Scientist: One arginine stands out at this site on the sugar phosphatase YfbT, from Nocardiaceae: it sits on a helix, surrounded by aromatic and acidic side chains from a 66-residue minibinder.

The target, possibly one domain of the protein, is: MSLQSSRIRRSVTAAAFLFDMDGTLVDSHASIEAVWFEFAERHGVDKAMMAKALPGRLAADIILRVLGPTADLRAALRWIREREHQSPVPVRPIAGTKEFLASVPRDRWAVVTSASRSMMVRRLTAAGLPTPNVAVCAEDVTVGKPDPEGFLSAAQQMGVSIESCVVFEDADAGIAAAHAAGARCIAIGNESGPQVARVDDFESLRVAVHDGALVVDVEPVP

The starting binder is: MTKREKSPALFNRFYREFRELRARGASPAAIAEFLRNLRRLRSNDDDDDDVDFDEEFIEDFEAAVR

Colleague: That is target Arg74, which meets binder Phe11, Asp54, Glu56, Phe57 and Asp60. Every structure and binding effect here comes from calculation, not experiment.

Scientist: What does Pro28→Ser do in the binder's second helix?

Colleague: Predicted binding is improved, and this becomes the baseline. Proline had no lasting contact, whereas serine hydrogen-bonds to target Asp147, as suits a hydroxyl beside a carboxylate. Binder Ser7 also gains a hydrogen bond to target Arg74, and binder Arg66 one to the target's Ala138 backbone.

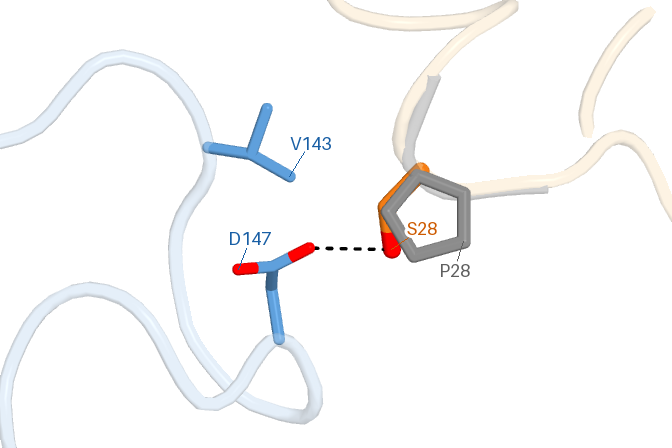
Pro28→Ser near target Val143 and Asp147, with the old side chain gray, the new one orange and target residues blue. Here and below, any dashes link polar atoms that lie close in one sampled model; some don't hold up in repeat predictions, and the text doesn't count them.

Scientist: And Asp60→Glu, in the third helix?

Colleague: Predicted binding is essentially unchanged, so the baseline stays. Aspartate forms salt bridges with target Arg74, Arg78 and Arg81. The longer glutamate keeps the first two, which apparently suffices.

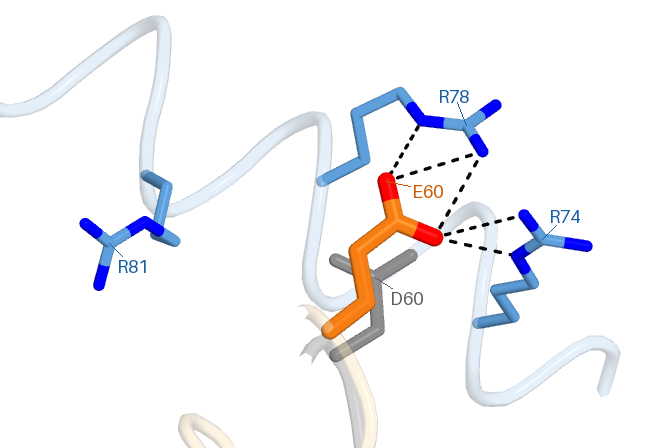
Asp60→Glu with target Arg74, Arg78 and Arg81.

Scientist: What about nearby Glu56→Gln?

Colleague: Computed binding goes down. The salt bridge to target Arg78 disappears, and glutamine only grazes Arg74 and Arg78. The two side chains are similar in size, so the charge probably matters.

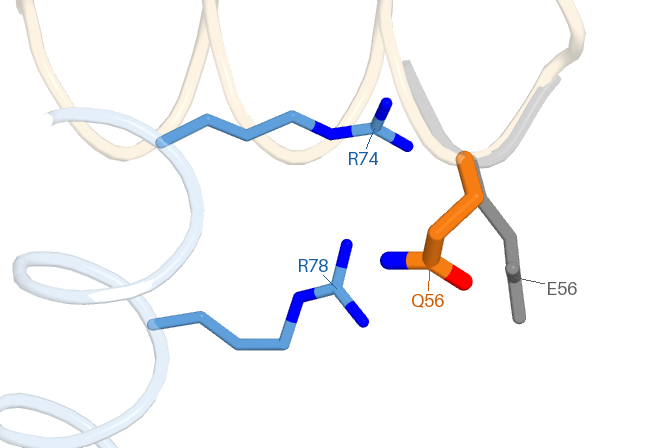
Glu56→Gln beside target Arg74 and Arg78.

Scientist: How does Arg66→Ile fare at the binder's C-terminus?

Colleague: It is expected to be a much weaker binder. Arginine lay against target Ala138 and hydrogen-bonded to its backbone. Isoleucine rests on Glu139 instead, and its side chain has no donor to replace that bond.

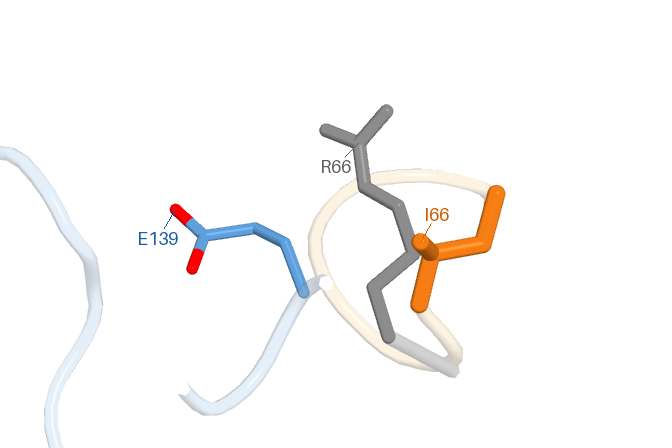
Arg66→Ile beside target Glu139.

Scientist: What happens with Ala32→Pro in the second helix?

Colleague: Predicted binding is reduced. Alanine only brushed target Thr142 and Val143, and proline makes no persistent contact. The binder shifts and its Ser7 loses the bond to target Arg74, perhaps because proline distorts the helix.

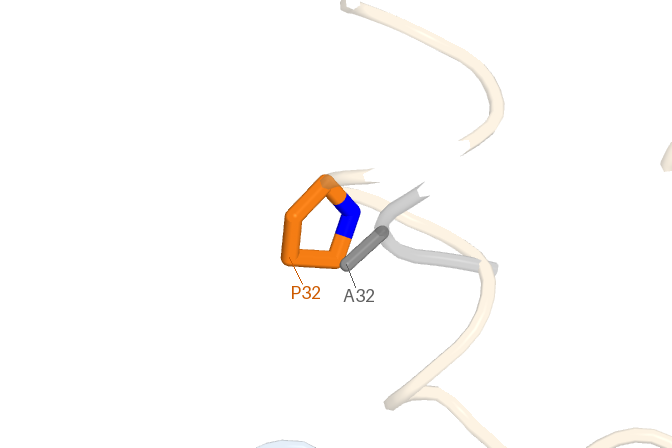
Ala32→Pro, with no target residue close enough to draw.

Scientist: And Asp60→Phe?

Colleague: Computed binding goes down sharply, and the binder can no longer be placed reliably. A neutral ring cannot reproduce aspartate's salt bridges to three target arginines, and may also crowd them.

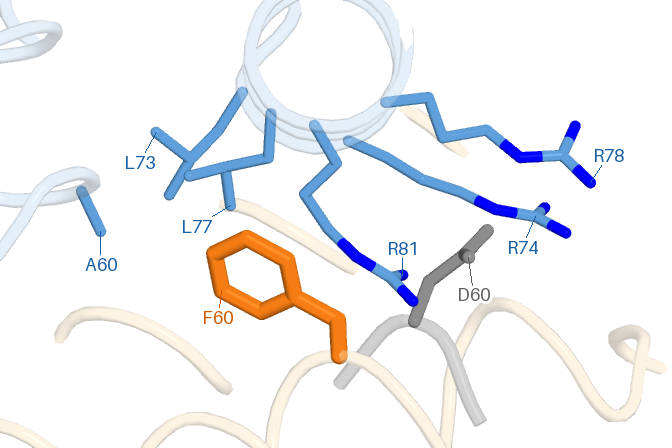
Asp60→Phe laid onto the earlier pose, with target Arg74, Arg78 and Arg81.

Scientist: What if Arg19→Tyr, Ser28→Ile, Ala63→Ser and Arg66→Met come together?

Colleague: Predicted binding is greatly reduced, with no trustworthy arrangement of the complex. In the baseline, Arg19 pairs with target Asp61, Ser28 bonds to Asp147, Ala63 touches Arg81, and Arg66 bonds to Ala138. Several polar links are at stake, so no single substitution can be blamed.

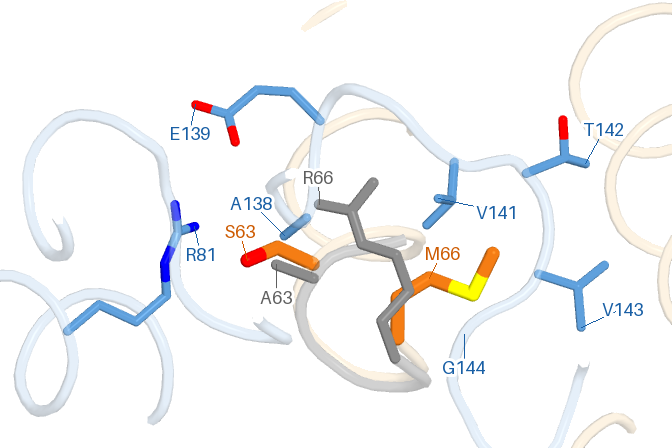
Arg66→Met and Ala63→Ser laid onto the earlier pose, near target Arg81, Ala138 and Glu139.

Scientist: How about Phe11→Val in the first helix?

Colleague: A far weaker binder is expected, and its position is uncertain. The phenylalanine ring covers target Leu73, Arg74 and Leu77. Valine is also hydrophobic, but probably too short to span that surface.

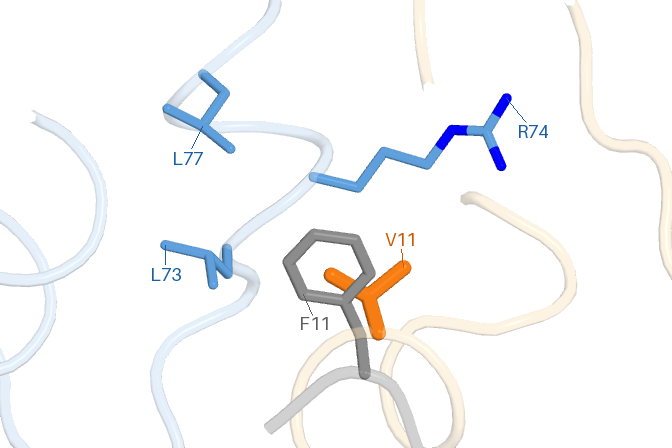
Phe11→Val with target Leu73, Arg74 and Leu77.

Scientist: What does Ala64→Phe do in the third helix?

Colleague: Computed binding goes down steeply. Alanine scarcely reached target Leu77, while the ring presses on Leu77, Arg78 and Arg81, and the binder shifts. Binder Asn12 gains a backbone partner in target Leu73, and binder Arg19 and Arg22 reach Thr142. However, binder Ser7 loses its bond to Arg74, Phe11 leaves Leu77, and Tyr15 loses its bond to Asp61. The added bulk seems to displace more useful contacts.

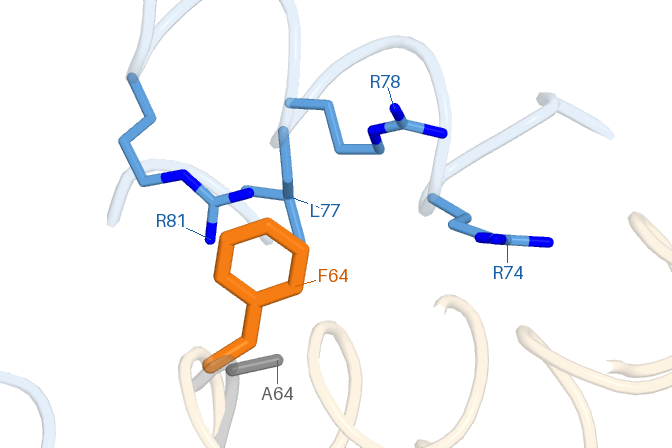
Ala64→Phe against target Leu77, Arg78 and Arg81.

Scientist: And Phe57→Glu, in the same helix?

Colleague: Predicted binding is strongly reduced. Phenylalanine lay against target Arg74, and glutamate keeps contact and adds a salt bridge, while binder Ile31 reaches target Val143. But binder Asp54 and Ser7 both lose their links to Arg74. The new acid may simply compete for an arginine that already has partners.

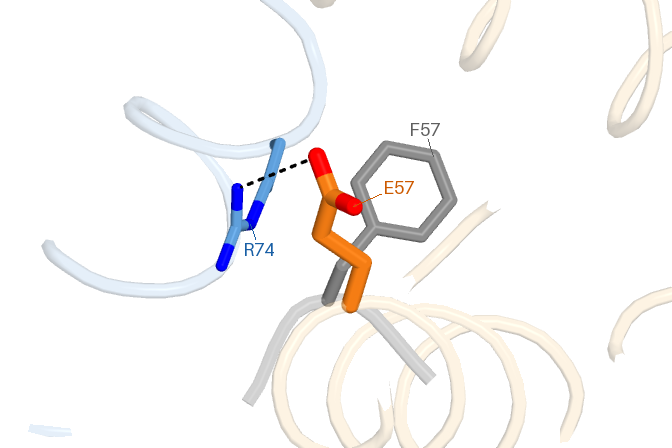
Phe57→Glu beside target Arg74.

Scientist: What comes of Tyr15→Val in the first helix?

Colleague: Computed binding goes down a long way, leaving no dependable placement. Tyrosine nestles among target Ala60, Asp61, Leu64 and Leu73 and hydrogen-bonds to Asp61. Valine has neither its reach nor its hydroxyl.

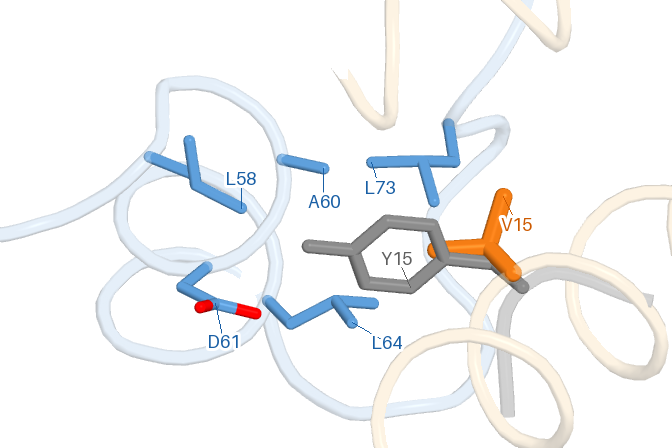
Tyr15→Val laid onto the earlier pose, with target Ala60, Asp61, Leu64 and Leu73.

Scientist: How does the trial combining Arg19→His, Phe57→Glu, Asp60→Ser and Arg66→Leu turn out?

Colleague: This is expected to be a much weaker binder, with no clear docking position. It gives up side chains that engaged target Asp61, the three arginines and Ala138. Phe57→Glu was already costly alone, but the shares of the loss cannot be separated here.

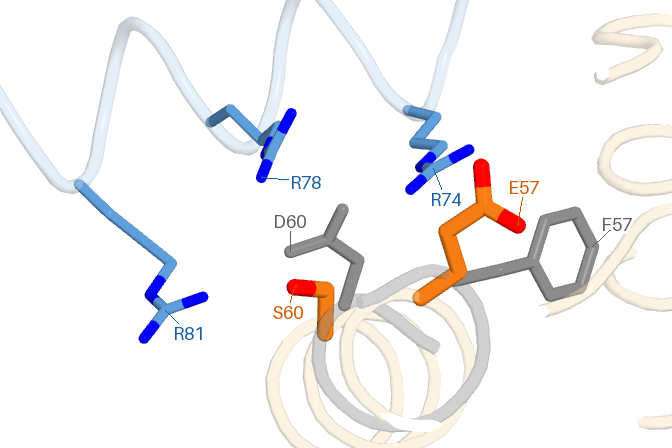
Asp60→Ser and Phe57→Glu laid onto the earlier pose, with target Arg74, Arg78 and Arg81.

Scientist: What about Ser7→Tyr, early in the first helix?

Colleague: Predicted binding is heavily reduced, and the complex becomes uncertain. Serine hydrogen-bonded to target Arg74. Tyrosine also has a hydroxyl, but its large ring may not fit beside that crowded arginine.

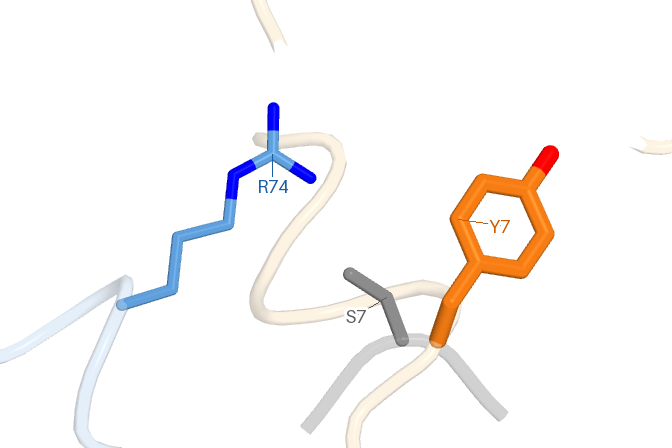
Ser7→Tyr laid onto the earlier pose, beside target Arg74.

Scientist: And Ser7→Ala, Arg19→Gln, Ala30→Glu and Asp60→Glu together?

Colleague: Computed binding goes up, and all four enter the baseline. Ala7 gives up the bond to target Arg74, so that bond is dispensable here. Gln19 replaces the salt bridge to target Asp61 with a hydrogen bond, while binder Arg22 takes over the charge pairing. Position 30, in the second helix, has no lasting contact either way, and Glu60 bridges to target Arg74 and Arg78. Binder Phe18 also gains contact with target Leu58, and binder Asn12 bonds to the Leu73 backbone. Asp60→Glu alone made little difference, and no single substitution can take the credit.

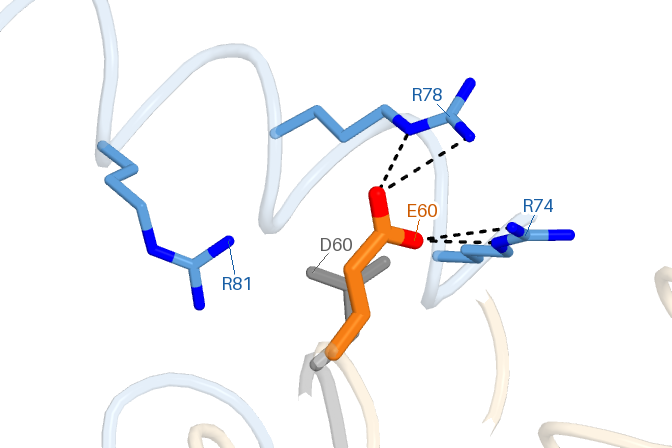
Asp60→Glu with target Arg74, Arg78 and Arg81.

Scientist: From there, what does Glu60→Tyr do?

Colleague: Predicted binding is drastically reduced, and no reliable placement emerges. Glutamate both lay against target Arg74 and Arg78 and paired with their charges. As with phenylalanine, a neutral ring seems a poor match for this positive patch.

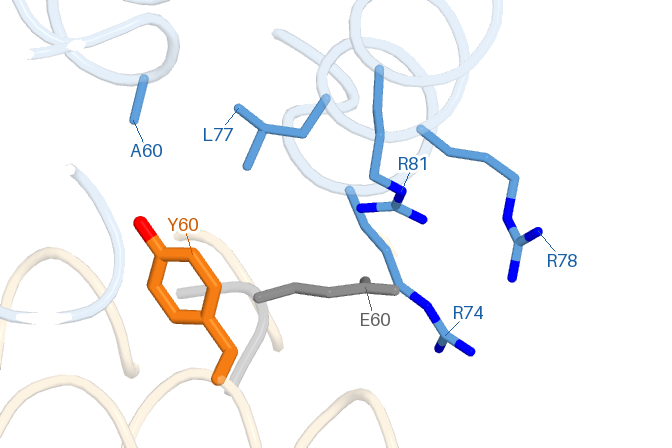
Glu60→Tyr with target Arg74, Arg78 and Arg81.

Scientist: And Pro8→Thr in the first helix?

Colleague: It is expected to be a stronger binder, and becomes the baseline. Proline hardly met target Asp72, whereas threonine sits against it and forms a hydrogen bond. That seems to outweigh binder Asn12 losing its bond to the target's Leu73 backbone.

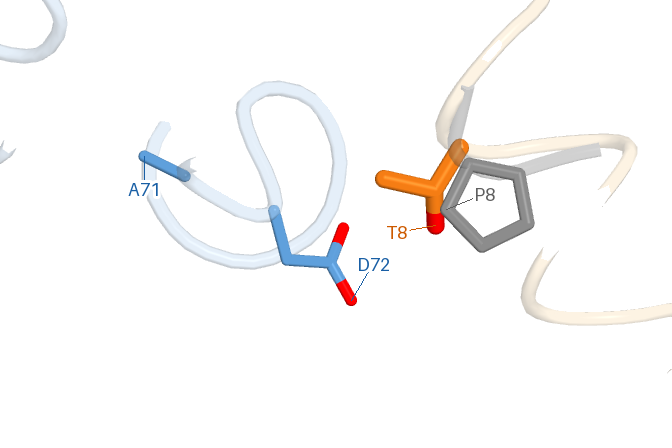
Pro8→Thr near target Ala71 and Asp72.

Scientist: What about Thr8→Arg, Phe11→Ala, Tyr15→Ala and Ser28→Lys at once?

Colleague: Computed binding goes down markedly, and the binder's position is unresolved. The hydroxyls that bonded to target Asp72 and Asp147 are gone, as are both rings on Leu73. Losing the rings plausibly contributes, given the valine trials, but the effects of the new positive charges cannot be isolated.

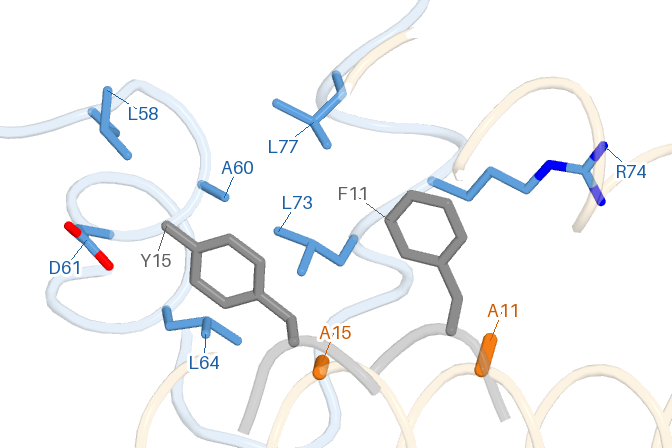
Tyr15→Ala and Phe11→Ala laid onto the earlier pose, with target Asp61, Leu64, Leu73 and Leu77.

Scientist: Which design is best overall?

Colleague: The one carrying Ser7→Ala, Pro8→Thr, Arg19→Gln, Pro28→Ser, Ala30→Glu and Asp60→Glu. Its predicted binding is greatly improved over the start, and its interface is modelled with confidence.

Its sequence is: MTKREKATALFNRFYREFQELRARGASSAEIAEFLRNLRRLRSNDDDDDDVDFDEEFIEEFEAAVR

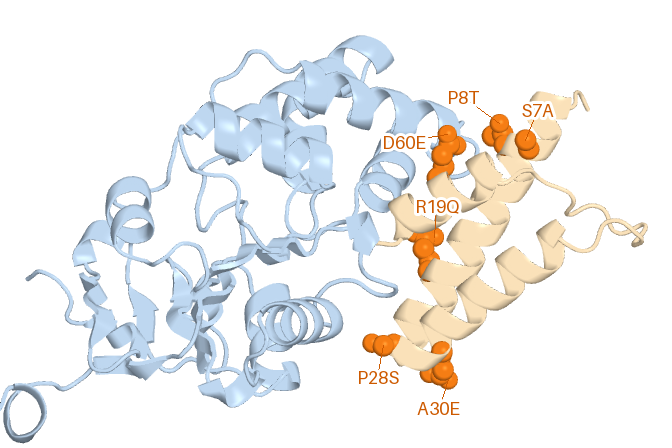
The final complex, with the target pale blue, the binder pale orange and side chains that differ from the start as orange spheres.

Scientist: So what does this target want from a binder?

Colleague: The predictions favor large aromatics at binder positions 11 and 15, covering the target surface around Leu73, and phenylalanine at 57 against Arg74. They favor acids at 56 and 60 facing the target's arginines, with Asp54 also pairing with Arg74. Small hydroxyl side chains at 8 and 28 suit target Asp72 and Asp147, and Arg66 reaches the backbone of Ala138 and Val141. Binder Tyr15, Gln19 and Arg22 share target Asp61.

They argue against shrinking the rings at 11 and 15, removing the charge at 56, or placing an acid at 57. Bulky aromatics at 7, 60 or 64, proline at 32 and isoleucine at 66 are also predicted to weaken binding.